User: What chemical problem does this site on a Rhizobium lysozyme inhibitor, from the LprI family, pose for an 85-residue minibinder?

Target: MDKSDGSNAAWGGCGQQWLKREDDKLNATWKKVFEQATGQTKTDLLAEQRLWNTYKEGSCQLYANGDWGAERAVLDYVSCRAGVIDKRITDLESYGELFKGN

Starting binder: QLSAGSARRIRERVRRMLRRYEDRAGEYISRSLFDQFKPFTLDVIDILIKAGDEEEIEKAIAVFDAEMEKRLAAARRRAERRAAR

Predicted starting complex, target first:
């Protein structure tokens, strides 16, 4: 029960808050962009998002698998996952700009 | 457990560290990702300050500094490879 030191609780809690903020930004961006999509583009975008979610859920796990030490699980995992989400937000925003263009 | 003076000095030290890395953001880390690292770092330090855990504060500062230096080094290697192309 006492396998972590005091900094693990701080790192874990702050990391979850970081990922929560990124998830909230993604969800807001997704709603806006998906609303703008029509026809076959809307169907394809939904399929793409489903595939991306599967990738996100598997992403960055190598940092948290026990092979790389506690600091990797606390810092590198969270920053890796946050980066994955951030790139998707950027890509979705690009789609949104395309949909607005004409 | 930490005096108000000690807490202020630690926070200022951490802010100076973050400013140093921020001034070079764009070279080794996207601005968006750095803007996420900054509140994360400050939140961790604030929790440790409230706990009064000076040893853990020093460890946390070292971890953040090492992570940023690692990213900076990787960016330098990438730039060197592009220039040698």
């Amino acid at each position: 029960m006492d396998k972590s030191d005091g900094s693990n609780a701080a790192w874990g809690g702050c990391g979850q808050q970081w990922l929560k903020r990124e998830d909230d930004k993604l969800n807001a961006t997704w709603k806006k962009v998906f609303e703008q999509a029509t026809g076959q583009t809307k169907t394809d975008l939904l399929a793409e998002q489903r595939l991306w979610n599967t990738y996100k859920e598997g992403s960055c796990q190598l940092y948290a698998n026990g092979d790389w030490g506690a600091e990797r699980a606390v810092l590198d995992y969270v920053s890796c996952r946050a980066g994955v989400i951030d790139k998707r937000i950027t890509d979705l925003e690009s789609y949104g700009e395309l949909f607005k263009g004409n | 457990q930490l005096s108000a003076g000690s807490a202020r000095r630690i926070r200022e030290r951490v802010r100076r560290m973050l400013r140093r890395y921020e001034d070079r953001a764009g070279e080794y880390i996207s601005r968006s990702l750095f803007d996420q690292f900054k509140p994360f770092t400050l939140d961790v330090i604030d929790i440790l300050i409230k706990a009064g855990d000076e040893e853990e504060i020093e460890k946390a500062i070292a971890v953040f500094d090492a992570e940023m230096e690692k990213r900076l080094a990787a960016a330098r290697r990438r730039a060197e490879r592009r220039a040698a192309r």

Model: The target's helices present greasy side chains, including Trp11, Trp18 and Leu75, amid charged and polar ones such as Glu22, Asp76, Ser79 and Asp86. The binder's second and third helices must cover the former while accommodating the latter. Every structure and binding outcome here is a computed prediction, not a measurement.

User: What is the expected outcome of swapping in V44Y, E56K and K70Q?

Model: Likely impaired relative to the start. Originally, binder Val44 sits against target Ala10, Trp11 and Cys14, Glu56 hydrogen-bonds to Ser7, and Lys70 pairs with Asp76. The variant has no reliable placement, so the cause is unclear.

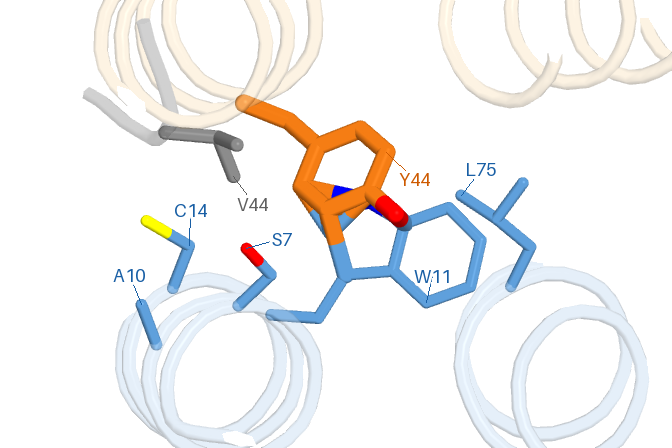
V44Y near target Ala10, Trp11 and Cys14, with the old side chain gray, the new one orange and target residues blue. Dashes in these pictures mark polar contacts in a single prediction; only those that persist from model to model count as bonds in the text.

User: After S32Y, Q36I and F40V, how well does it bind?

Model: Probably less well than the start. The swaps remove the binder's hydrogen bonds from Ser32 to target Asp86 and from Gln36 to Trp18, plus a ring spanning Trp11, Cys14, Gly15, Trp18 and Leu75. Any could matter, and the new pose is uncertain.

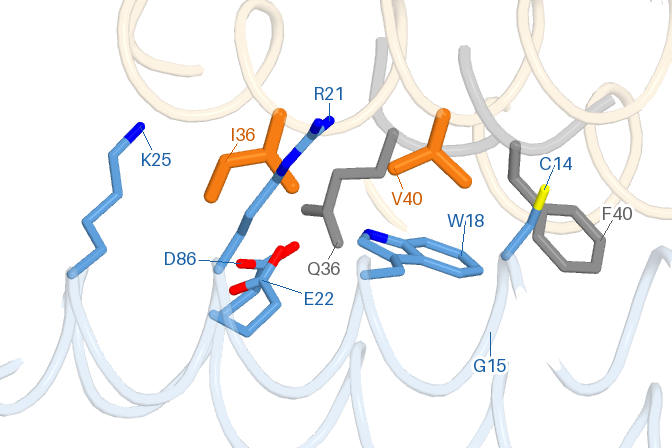
F40V and Q36I near target Cys14, Trp18 and Glu22.

User: Is E67Y beneficial, detrimental or neutral?

Model: Strongly beneficial, by prediction, making this the current lead. On helix 3, binder Glu67 touches target Leu75 but puts negative charge beside Asp76. Tyrosine keeps the Leu75 contact and hydrogen-bonds to Ser79, while binder Arg71 loses its bond there. Relieving repulsion while covering a greasy side chain plausibly explains the gain.

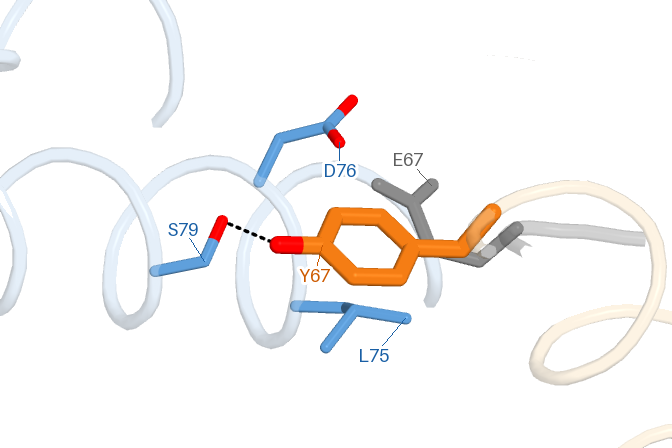
E67Y beside target Leu75, Asp76 and Ser79.

User: What is expected from F37A, F40L and K59Y?

Model: Likely much weaker binding than the current lead. Binder Phe37 and Phe40 both cover target Trp18 and Leu75, whereas Lys59 has no lasting contact. Shrinking both rings may hollow out the interface, but no dependable pose emerges to show it.

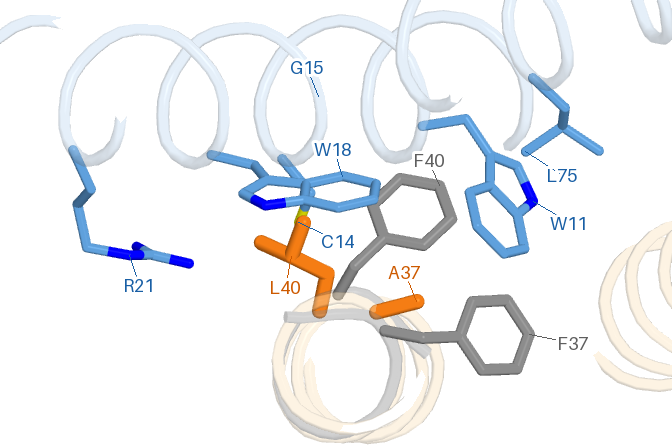
F40L and F37A near target Trp11, Trp18 and Leu75.

User: How does it bind after F37L, E56D and Y67E?

Model: Probably far less well. Binder Leu37 keeps target Trp18 but loses Leu75. The shorter Asp56 touches Gly6 and Ser7 without the hydrogen bond. Glu67 gives up Ser79 and returns negative charge beside Asp76; undoing the earlier gain likely contributes.

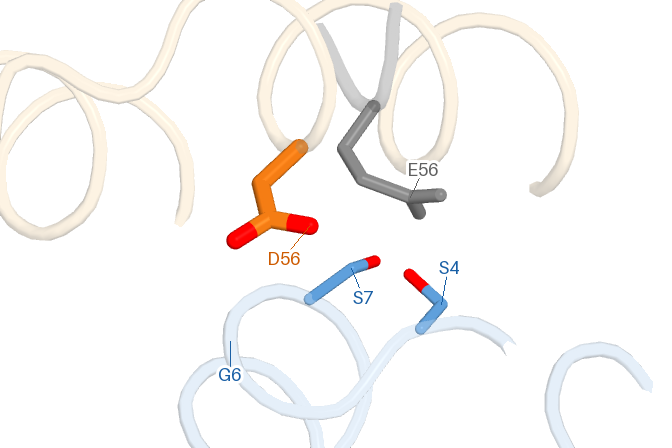
E56D near target Ser4, Gly6 and Ser7.

User: Which label fits K70R?

Model: Neutral in the predictions, so it is not kept. In the current lead, binder Lys70 lies near the target's positive Arg72. Arginine forms a salt bridge with Asp76 but also presses against Arg72, so attraction and repulsion may cancel.

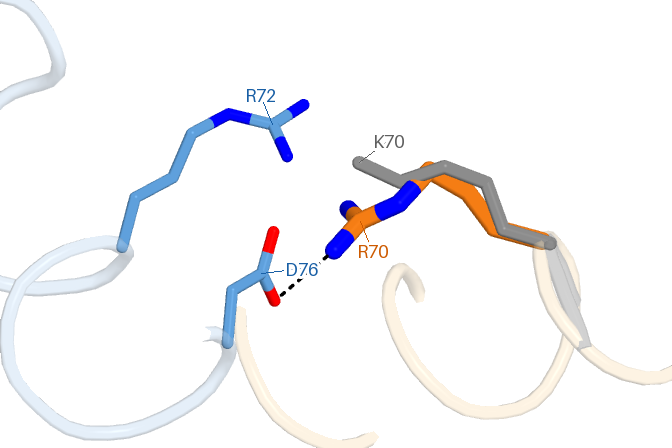
K70R beside target Arg72 and Asp76.

User: What is the forecast for R9A?

Model: Likely comparable to the current lead, which stays. Binder position 9 is on helix 1, and neither side chain engages the target.

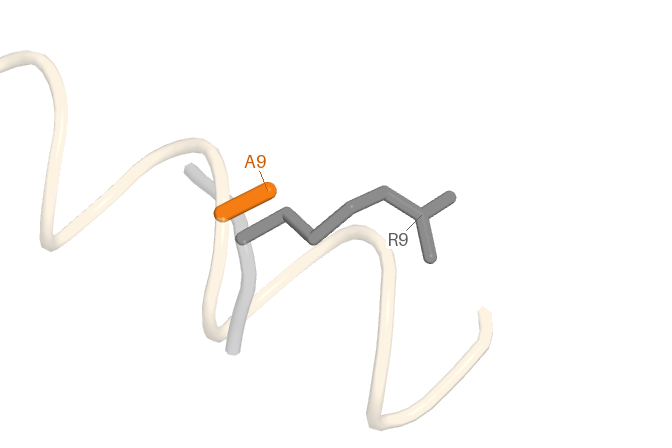
R9A, with no target residue near enough to draw.

User: How well does it bind with F37H, D53K and V63F?

Model: Probably much less well. Binder His37 hydrogen-bonds to target Ser79 but leaves Trp18, and Lys53 loses the loop's faint contact with Lys3. Phe63 reaches beyond Trp11 and Glu71 to Ala70, Val74 and Leu75. The binder shifts, breaking its Ser32 bond to Asp86 and Gln36 bond to Trp18. Added bulk may displace it, though no swap is isolated.

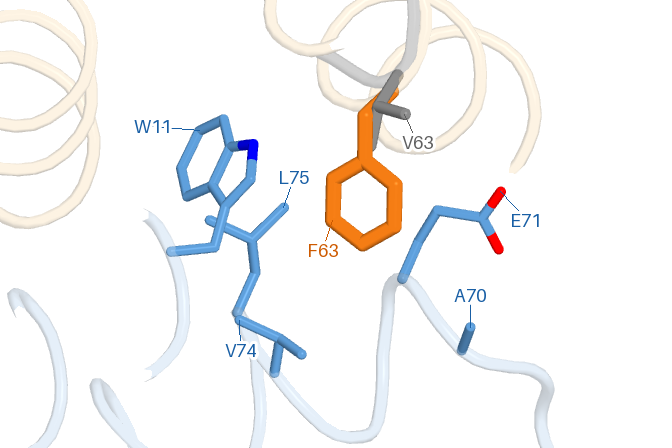
V63F near target Trp11, Val74 and Leu75, with the old binder laid onto the new pose.

User: How would you label I29M, L33H and K70R together?

Model: Predicted beneficial, and all carry into the current lead. Binder loop position 29 stays off the target. Unlike Leu33, His33 touches target Trp18 and hydrogen-bonds to Ser79, a flat, polar ring suiting this mixed surface. Arg70 again pairs with Asp76. Since K70R alone appears neutral, histidine is a plausible but unproven contributor.

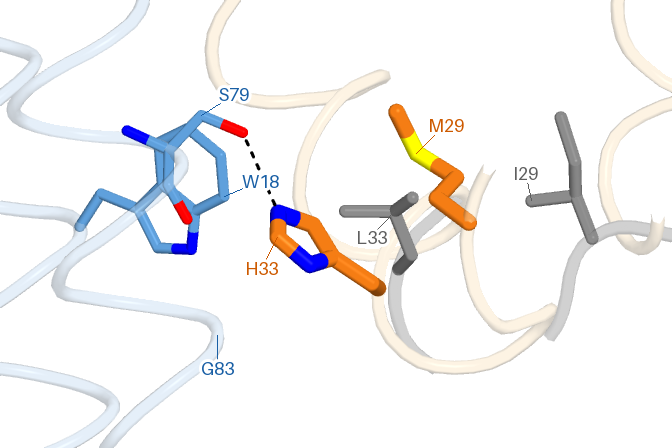
L33H and I29M, with target Trp18, Ser79 and Gly83.

User: What outcome is expected for R31E?

Model: Likely greatly impaired. This reverses a charge on binder helix 2, but neither residue makes steady contact with the target. The contacts do not explain the drop.

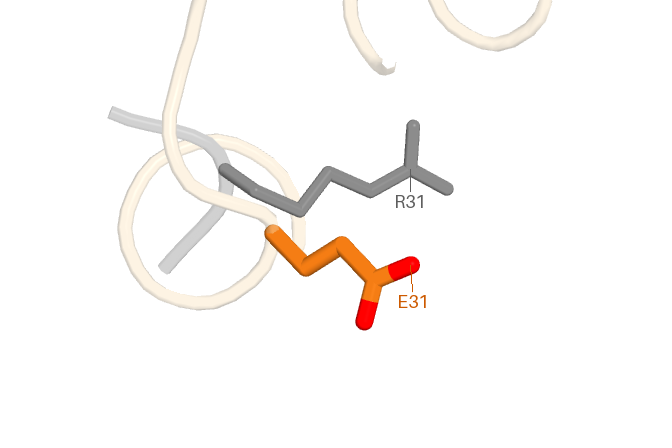
R31E, with no target residue close enough to show.

User: And how does it bind after F40L alone?

Model: Probably less well. Binder Leu40 still meets target Trp11, Cys14 and Trp18 but misses Gly15 and Leu75, and binder Ser32 loses its bond to Asp86. Glycine has no side chain, leaving room that a broad ring seems to fill better.

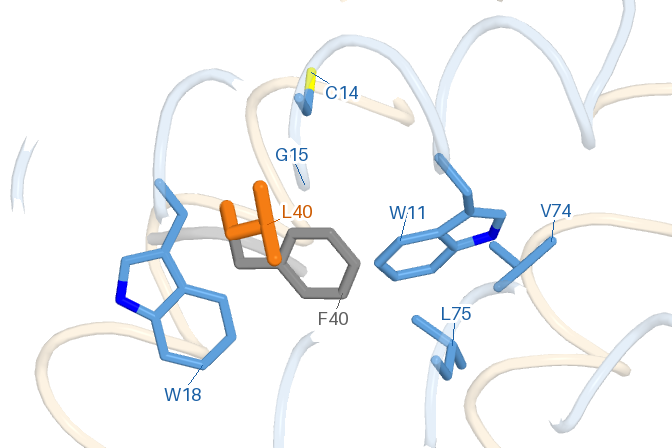
F40L among target Trp11, Cys14, Gly15, Trp18 and Leu75.

User: Which label goes to Q36N, F40Y and Y67F?

Model: Strongly detrimental, as modelled. Binder Asn36 bonds to target Glu22 in place of Trp18 and Asp86. Tyr40 keeps the same neighbors but brings a hydroxyl into greasy surroundings, while Phe67 lacks the hydroxyl that bonds to Ser79. Binder Ser32 also releases Asp86. Lost hydrogen bonds may be responsible, but the swaps cannot be separated.

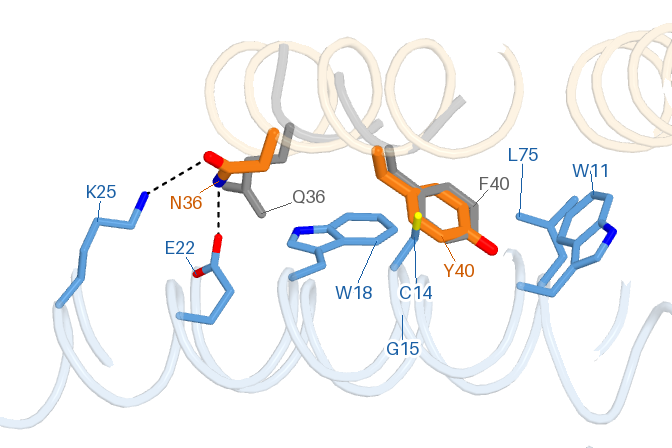
F40Y and Q36N near target Trp11, Trp18 and Glu22.

User: What should I expect from A60W?

Model: Likely much weaker binding. The binder's small Ala60, on helix 3, nestles against target Trp11. Tryptophan meets Val74 instead, and binder Val63 also loses Trp11, suggesting too little room for a large ring.

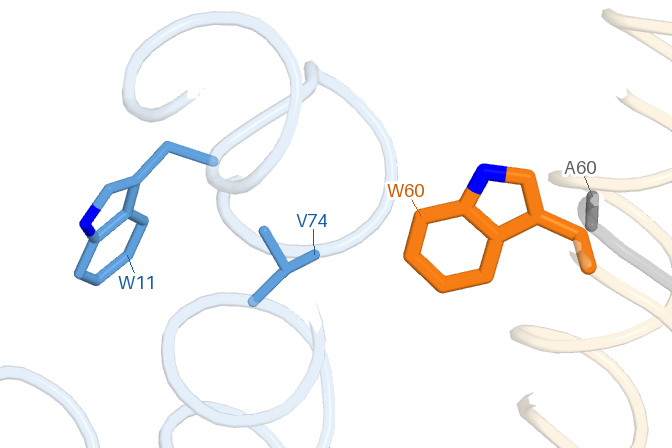
A60W near target Trp11 and Val74.

User: How well does it bind after R31E, P39D and I47L?

Model: Probably better, so this becomes the current lead. Binder Leu47 extends its nonpolar contact from target Ala10 to Cys14. Asp39 grazes the oppositely charged Arg21, where proline has no steady contact, and removing proline may stabilize helix 2. Glu31 still contacts nothing. It is carried along despite its poor prediction alone, so its effect seems to depend on context, and no single swap earns the credit.

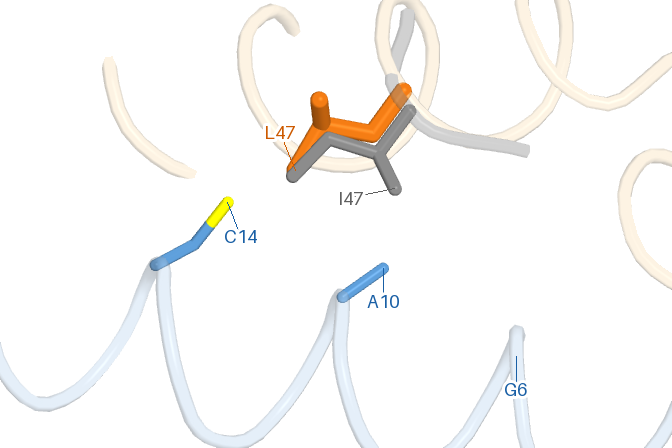
I47L near target Gly6, Ala10 and Cys14.

User: Is Q36N by itself beneficial, detrimental or neutral?

Model: Computed to be detrimental. Binder Gln36 now hydrogen-bonds to target Trp18, Glu22 and Asp86. Asparagine, one carbon shorter, bonds to Arg21 and Glu22 instead, and binder Ser30 and Ser32 both lose Asp86. Glutamine's reach appears to hold this polar network together.

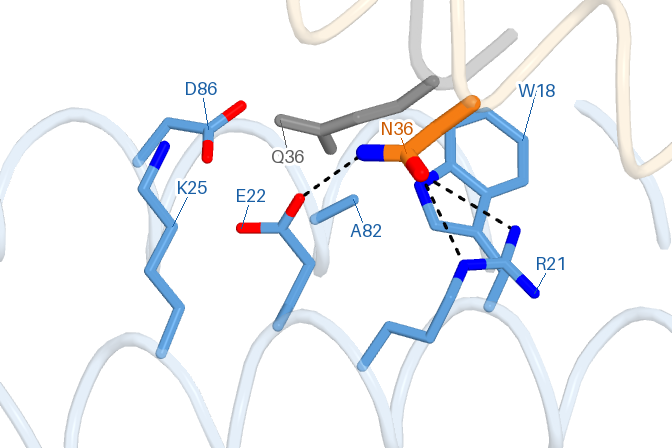
Q36N among target Trp18, Arg21, Glu22 and Asp86.

User: What is the expected result of L48I, E56P and F64M?

Model: Likely comparable, leaving the current lead in place. Binder Ile48 touches target Ser7 as leucine does, Pro56 gives up the Ser7 hydrogen bond, and Met64 keeps Trp11 but loses Leu75. These positions seem tolerant, although effects could offset one another.

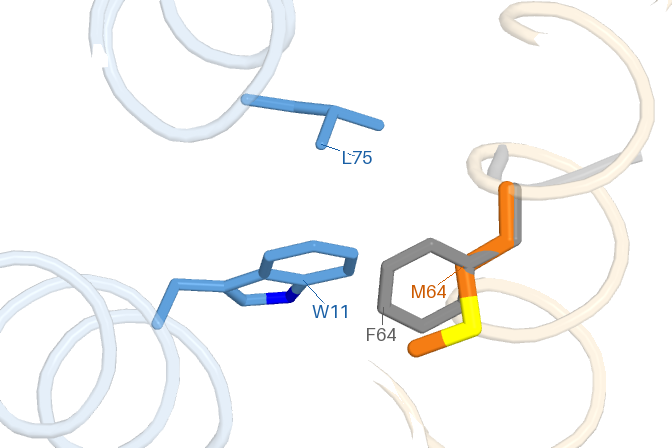
F64M near target Trp11 and Leu75.

User: Which design comes out best overall?

Model: The one carrying I29M, R31E, L33H, P39D, I47L, E67Y and K70R. It has a confidently modelled interface and is predicted to bind far better than the start.

Final binder: QLSAGSARRIRERVRRMLRRYEDRAGEYMSESHFDQFKDFTLDVIDLLIKAGDEEEIEKAIAVFDAYMERRLAAARRRAERRAAR

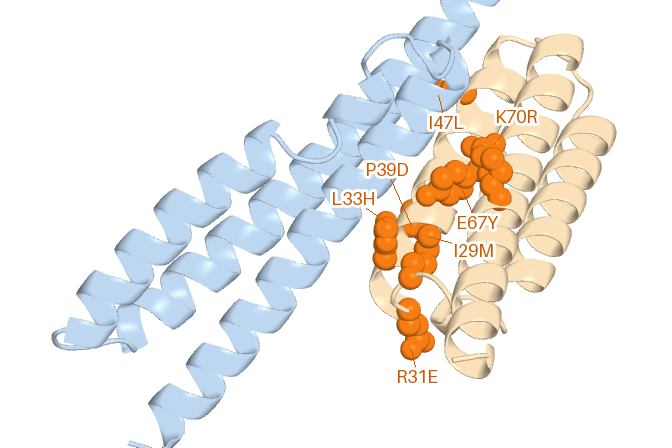
The final complex, with the target pale blue, the binder pale orange and side chains that differ from the start as orange spheres.

User: What does this target want from a binder?

Model: The predictions favor a nonpolar core over target Trp11, Cys14, Trp18 and Leu75. On the binder, that means phenylalanine at 40 and a small residue at 60, supported by Phe37, Val44, Leu47 and Val63, whose individual contributions are less certain.

Around that core, they favor binder Tyr67 covering target Leu75 and bonding to Ser79, and Gln36 reaching Trp18, Glu22 and Asp86. The best design also uses binder His33 at target Ser79, and Ser30 and Ser32 at Asp86. Lysine or arginine serves at binder position 70.

They disfavor negative charge at binder position 67 beside target Asp76, shorter side chains at binder positions 36 and 40, and a bulky ring at 60, where the binder lies close against target Trp11.